# Fitting a helical minibinder to a bacterial FAS1 domain

The binder covered a surface of a bacterial FAS1 domain-containing protein where several short helices meet a group of strands and their connecting loops. Segments from both ends of the target sequence contributed to this site.

Target sequence: MAAVKAADLVATLQSAGPFTVFAPTNAAFGKLPAGTVETLVKPENKSMLAKILTYHVVAGNFNAGAVVKAIKDGGGKATLKTVSGGSIVASLENGKVVLTDENGRVATVVAADLNASNGVIHVVDAVVLPK

The binder was a 68-residue, three-helix miniprotein that began as: MSKREELNYLKSEFKKMDKKEKGRLLMRLFNMSVELVRFGKMDDEEDKKIFKEIIELMDEVMDDLINN

Here is the predicted structure of the unmutated complex.
């Protein structure tokens, strides 16, 4: 069943959607320890890198309005289930959506609602990591 | 078209795209990064370089969409 956990993430993203992607900037990747990206791109780490990338994807159209509504309906927090299976907690800080990953790391949405025909992209200032 | 050729084309042409096309490009670039990890030879220096260039181009497209 280990091969099934690496199920084709490409096929998931190729489906009709809609999808919400929290896309980290190049600077966000730069906040990772030096050499981290180079290590993650090694063949032995490809399942981990794929898990990290798809942890940034939520099925459905969670545009900024929908995320803010979910946060308010949840009493200040909303839990978003990611494509990789883990969850991200969304909250509001100074009027911005803040994501807290399963390790307690925080990423801030710095630009929201970059619309694509099959979903929406939100730009984040840090890489979020699944447990 | 090779991954290198496609990437070079997109780098030169994305600014001519409208906002909808740029959004689709951004989603495509993200998918390409996943495909490269899944199906590329990540012990190949060219594929590692292409991965980093995909991330850099995503950053350029995001900046362009934000700033118009």

Nothing here was measured, and every structure and outcome is a computed prediction. Each variant was made from, and compared with, the best design at that point, called the parent. The starting design could not be placed on the target with confidence.

## The faces of binder helices 2 and 3

The variant F30->S/S33->F ranked worse than the starting design. It moved a phenylalanine about one turn along helix 2 and left a small polar serine in its place. Neither design had a reliable binding geometry, so contacts could not explain the drop.

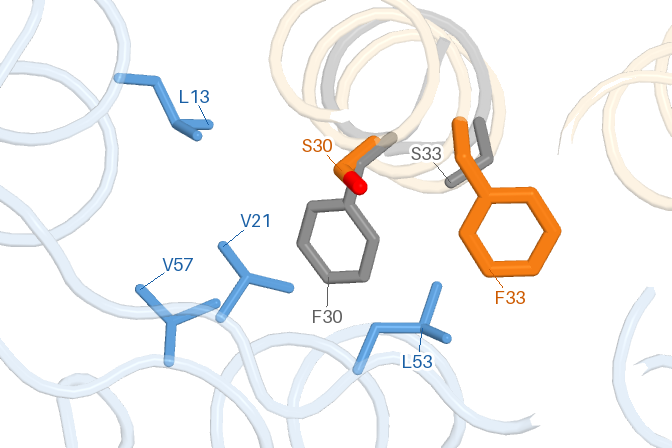
Binder F30->S/S33->F, with old side chains in gray, new ones in orange, and target L13, V21, L53 and V57 in blue. Throughout, dashed lines are the polar contacts of just the one model drawn; the text goes by what most predictions agree on, which may be fewer bonds.

E56->D, in helix 3, left the ranking about where it was. The mutation kept the negative charge and shortened the side chain by one methylene. The binder's placement remained uncertain, and the parent was retained.

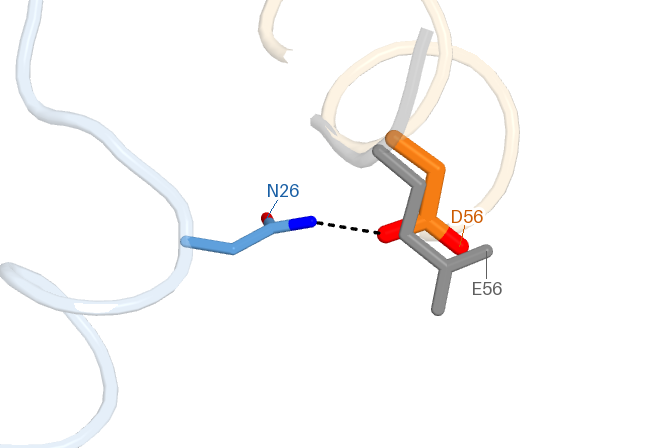
Binder E56->D, shown with target N26.

R24->W/K48->L also ranked level with the parent. Exchanging positive side chains on helices 2 and 3 for hydrophobic ones offered more surface to bury, but no well-defined complex emerged.

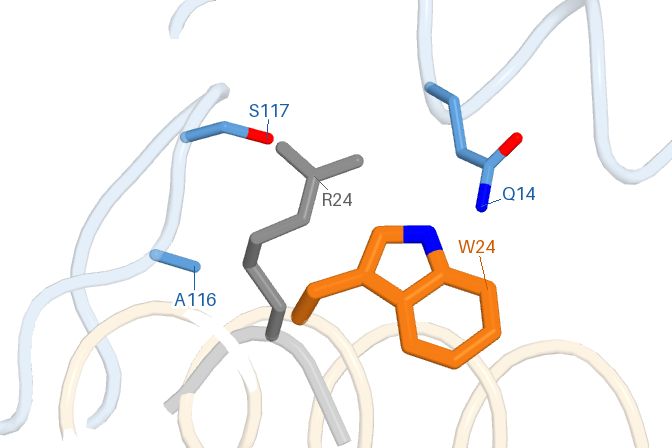
Binder R24->W with target Q14, A116 and S117.

R24->D/R28->L ranked far higher and became the parent. The binder now took up a definite position, with its D24 lying against target S117 and hydrogen bonding to both that residue's side chain and its backbone. A short carboxylate suits such a loop, since it can accept hydrogen bonds from a serine hydroxyl and a nearby amide. Binder L28 had no consistent target contact at this stage, although removing a long, charged arginine there may have helped the helix settle. Because the mutations arrived together, the gain belonged to the pair.

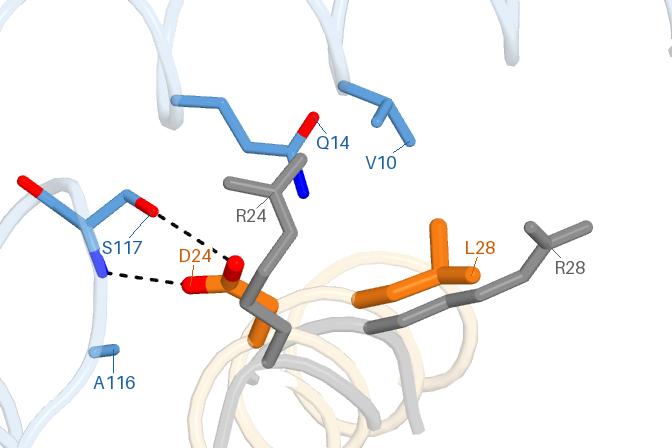
Binder R24->D/R28->L with target V10, Q14, A116 and S117.

## The target's strands and their neighbouring helices and loops

With M62->L, the design ranked far lower than its new parent. Binder M62, in helix 3, had rested against both A23 and V123 on the target's strands, whereas leucine kept only V123. Both side chains are hydrophobic, so shape was the likely problem: methionine is unbranched and flexible, and can reach where the shorter, forked leucine cannot.

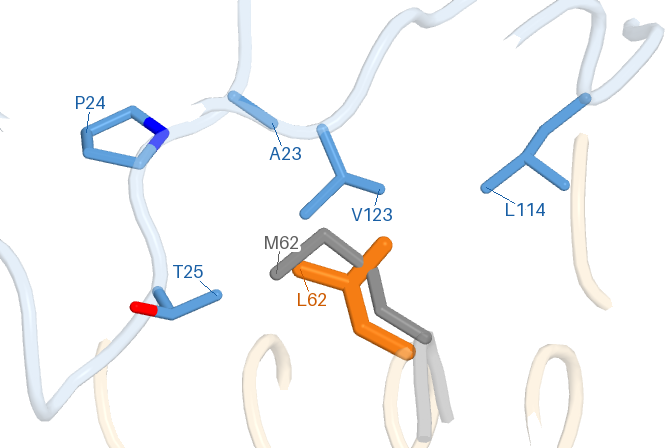
Binder M62->L with target A23, P24, T25, L114 and V123.

R38->K made no real difference to the ranking and was not kept. Binder R38 had only grazed K46, A50 and T54 along a target helix, and lysine settled against A50. Either long, positive side chain seemed acceptable at this end of helix 2.

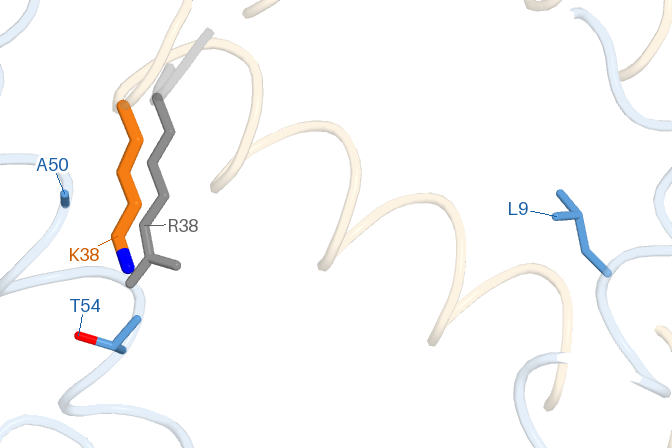
Binder R38->K with target L9, A50 and T54.

The double mutation D24->E/E35->F ranked lower. Binder E24 preserved the hydrogen bonds to target S117 and added contact with A116, while position 35 went from touching target V10 as a glutamate to touching L9 as a phenylalanine. These contacts did not readily explain the loss. The more flexible acid or the bulky ring might have been responsible, but the variant could not separate them.

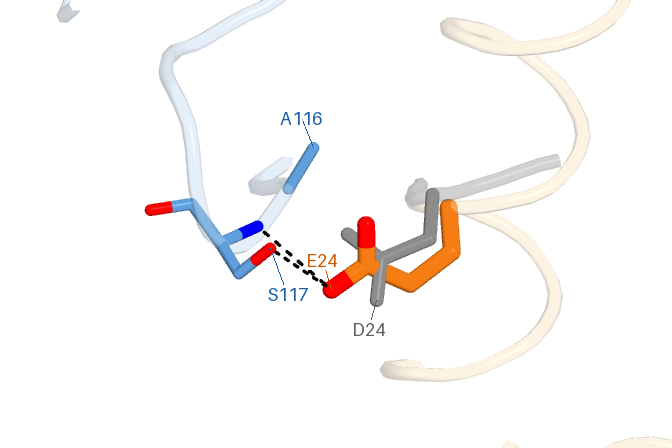
Binder D24->E with target A116 and S117.

D24->R/I55->F ranked worse than the parent. The restored arginine lost the hydrogen bonds to target S117 and merely brushed Q14, A116, S117 and N118. On helix 3, F55 kept the contact with target F29 and also reached L53. Nearby, binder D59 gained a hydrogen bond to target N26, and binder M62 shifted from A23 to T25.

The lost bonds to the loop were a plausible cause, as an arginine side chain cannot stand in for a hydrogen bond acceptor. Still, this variant retained L28 and had a defined position on the target, suggesting that D24 had not produced the earlier gain alone.

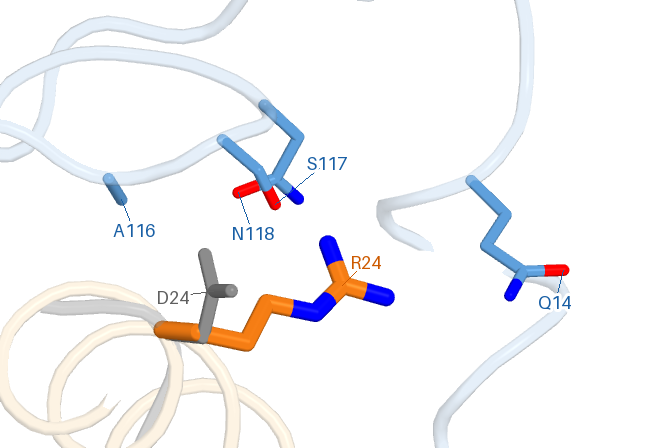
Binder D24->R with target Q14, A116, S117 and N118.

The single mutation M27->E ranked far worse. Binder M27 had stretched across target V21, A116, G119, V120 and I121, and glutamate held on to A116 alone. This largely nonpolar patch offers a carboxylate little in return for shedding its water, so the mutation probably combined lost packing with a poorly placed charge. An acid had suited position 24, just one helical turn away, which showed how local the target's preferences were.

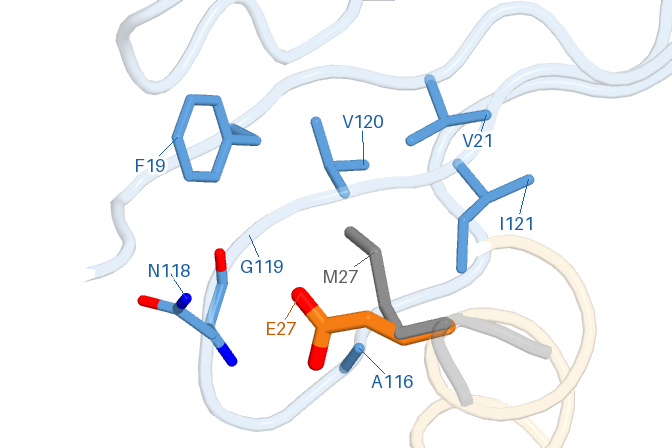
Binder M27->E with target F19, V21, A116, N118, G119, V120 and I121.

## Around target N26, F29, V41 and K5

K48->E/I55->E ranked about even with the parent, which stayed in place. Binder position 48 touched target V41 with either charge, presumably through the aliphatic part of the side chain. At position 55, the packing against target F29 gave way to glancing contact with N26 and F29. Elsewhere, binder K20 gained a hydrogen bond to target S117, and binder M27 reached L13. Those gains may have offset a small loss, or position 55 may simply have been much more forgiving than position 27.

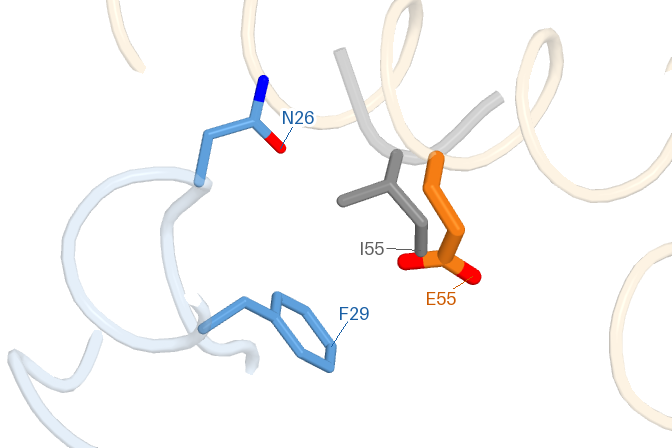
Binder I55->E with target N26 and F29.

D24->F/F39->L ranked far lower, and the binder could no longer be placed reliably. In the parent, D24 had hydrogen bonded to target S117 and F39 had leaned on target K5. A phenylalanine side chain cannot make those hydrogen bonds, and leucine presents less surface than an aromatic ring. The result fitted a preference for aspartate at position 24, though either mutation could have contributed.

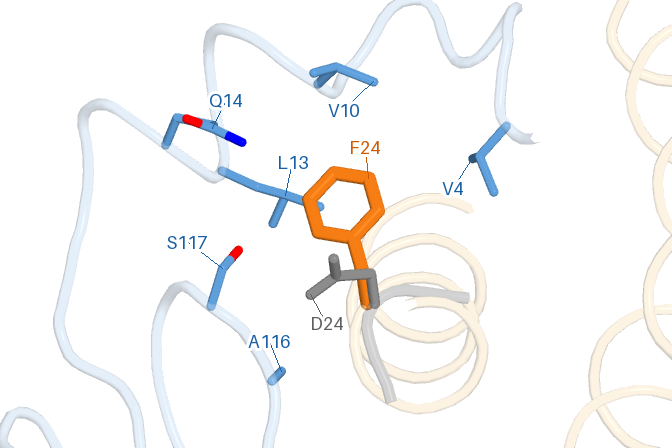
Binder D24->F with target V4, V10, L13, Q14, A116 and S117.

E56->D, this time on the R24->D/R28->L background, ranked better and was carried forward. Binder E56 had only skimmed target N26, whereas D56 formed a hydrogen bond with it. Binder M27 also picked up contact with target L13. The shorter side chain probably held its carboxylate at a more suitable distance from the asparagine, with less flexibility to lose.

The same mutation had been neutral in the starting design. A reasonable reading was that so fine an adjustment could matter only once the binder had a settled position.

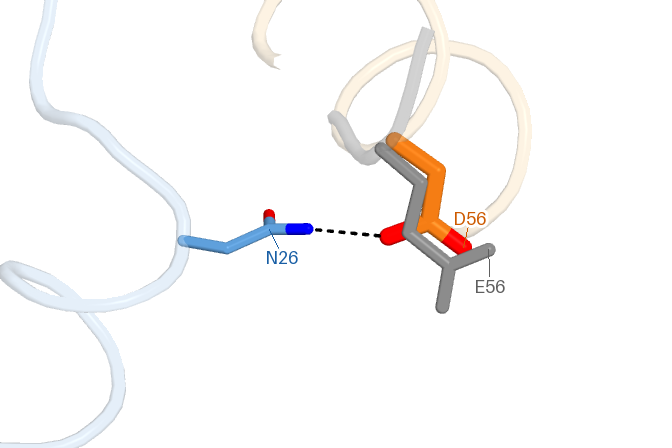
Binder E56->D beside target N26.

K52->F/I55->F ranked much the same as the D56 parent and was set aside. Binder K52 had made no lasting contact, while F52 lay against target V37 and V41, and F55 added L53 to the existing F29 contact. Binder R38 also gained a backbone hydrogen bond with target K46. However, binder Y9 lost target K5, M27 lost L13, and M62 traded A23 for T25. The larger rings appeared to redistribute the packing without improving the overall fit.

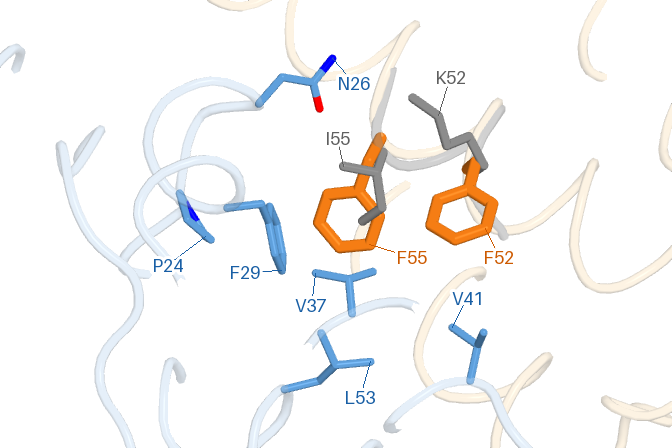
Binder K52->F/I55->F with target P24, N26, F29, V37, V41 and L53.

## Binder helix 1 and the target's N terminus

After Y9->E, the ranking was essentially unchanged. The binder's tyrosine had lain against target M1 and K5, and glutamate made no persistent contact, even though its charge could in principle have paired with K5. The ring's packing therefore seemed to contribute little. The parent kept Y9.

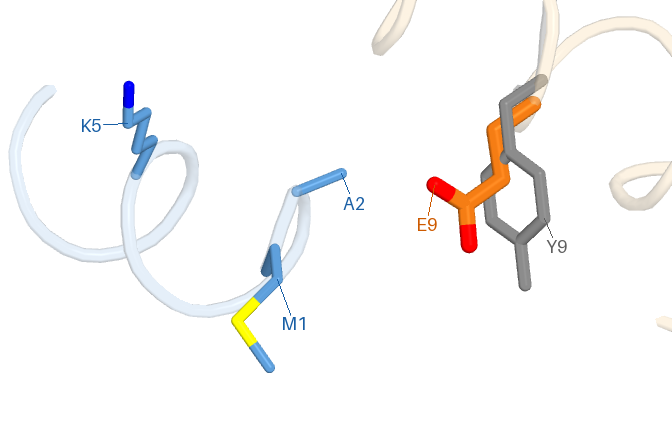
Binder Y9->E with target M1, A2 and K5.

K3->A ranked neither higher nor lower to any real degree and was not adopted. Binder position 3 had no stable contact with the target as either lysine or alanine. The contact between binder Y9 and target K5 disappeared here too, again without an evident cost.

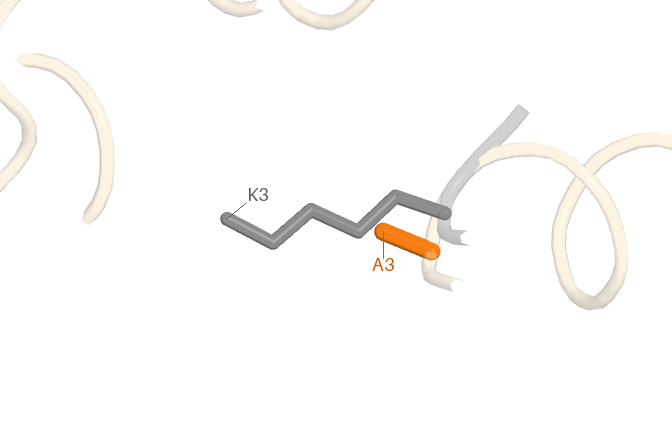
Binder K3->A, with no target residue near enough to be drawn.

## Around target L114, L9 and L53

G23->M/L28->F ranked below the parent. Binder G23 had been in faint contact with target N115, A116 and I121, and methionine instead pressed against L114 and N115. Binder L28 by now touched target L9, as did its phenylalanine replacement. Meanwhile, binder L65 lost its contact with target L114. A side chain at position 23 may have crowded a spot where glycine allowed a close approach, but the extra bulk at position 28 could not be ruled out.

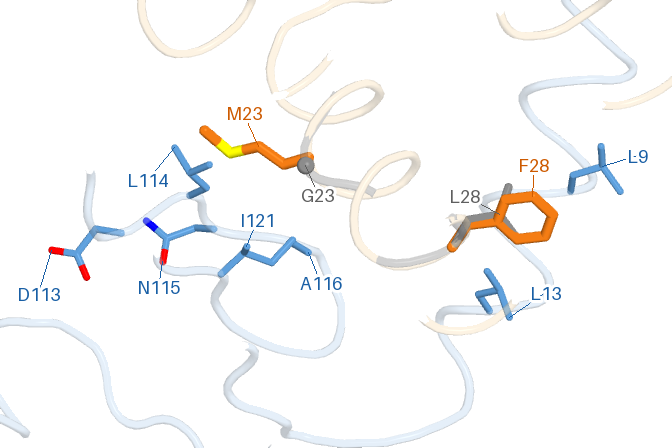
Binder G23->M/L28->F with target L9, L13, L114, N115, A116 and I121.

Combining R38->K/I55->F gave a variant that ranked on a par with the parent. As before, binder K38 met target A50, and F55 spanned target F29 and L53. Binder M62 again moved from target A23 to T25, while Y9 lost K5 and M27 lost L13. Contacts gained in one place seemed to be paid for in another, and neither mutation was kept.

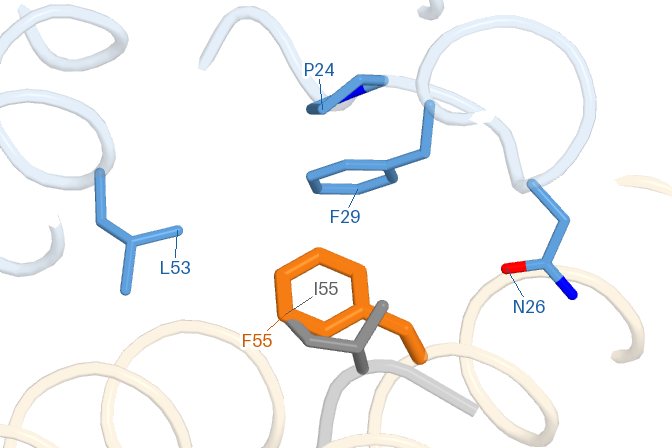
Binder I55->F with target P24, N26, F29 and L53.

I55->F by itself ranked about the same as the parent. The ring added target L53 to F29, and binder N31 gained contact with target L13. The M62 shift and the losses at binder Y9 and M27 recurred, tying those rearrangements to F55. Since this mutation was neutral alone, the earlier drop with D24->R/I55->F most likely came from the arginine, although that comparison had used a parent without D56.

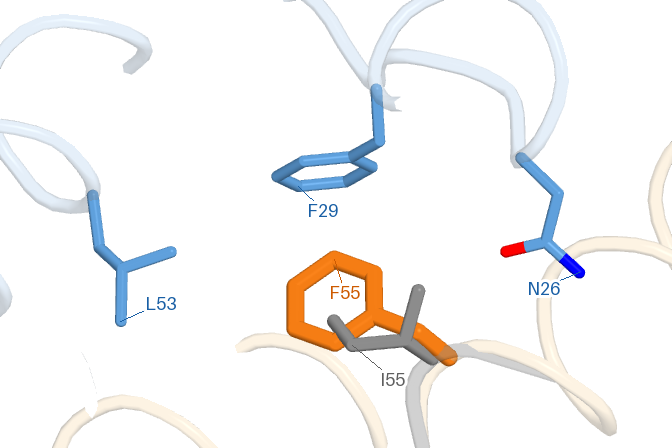
Binder I55->F with target N26, F29 and L53.

## The whole interface

The best design overall was R24->D/R28->L/E56->D, which ranked far higher than the start and had a confidently predicted interface.

Its sequence was: MSKREELNYLKSEFKKMDKKEKGDLLMLLFNMSVELVRFGKMDDEEDKKIFKEIIDLMDEVMDDLINN

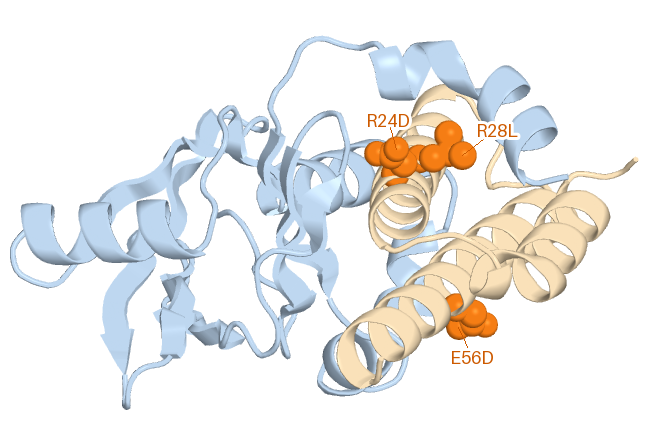
The final complex, with the target in pale blue, the binder in pale orange, and side chains that differ from the start as orange spheres.

The predictions favored a binder with well-fitted hydrophobic side chains over the target's strands. The clearest cases were binder M27, against target L13, V21, A116, G119 and I121, and binder M62, against target A23 and V123. Binder L28 covered target L9. Binder F30, V34, V37 and F51 extended the nonpolar face around target L49 and L53, while L26, L65 and I66 met the target's C-terminal region, though none of these was tested alone.

At the polar sites, the predictions favored short acceptors: aspartate at binder position 24 for the target's S117 loop, and aspartate at 56, alongside D59, for target N26. Binder positions 3, 9, 38, 48, 52 and 55 tolerated the mutations tried, and extra aromatic contact on helix 3 brought no net gain.

The changes to avoid, as modelled, were a negative charge at binder position 27 and leucine in place of methionine at 62. On the less direct evidence of paired mutations, the predictions also favored keeping aspartate at 24 over longer or aromatic side chains, and not adding bulk at 23 and 28 together.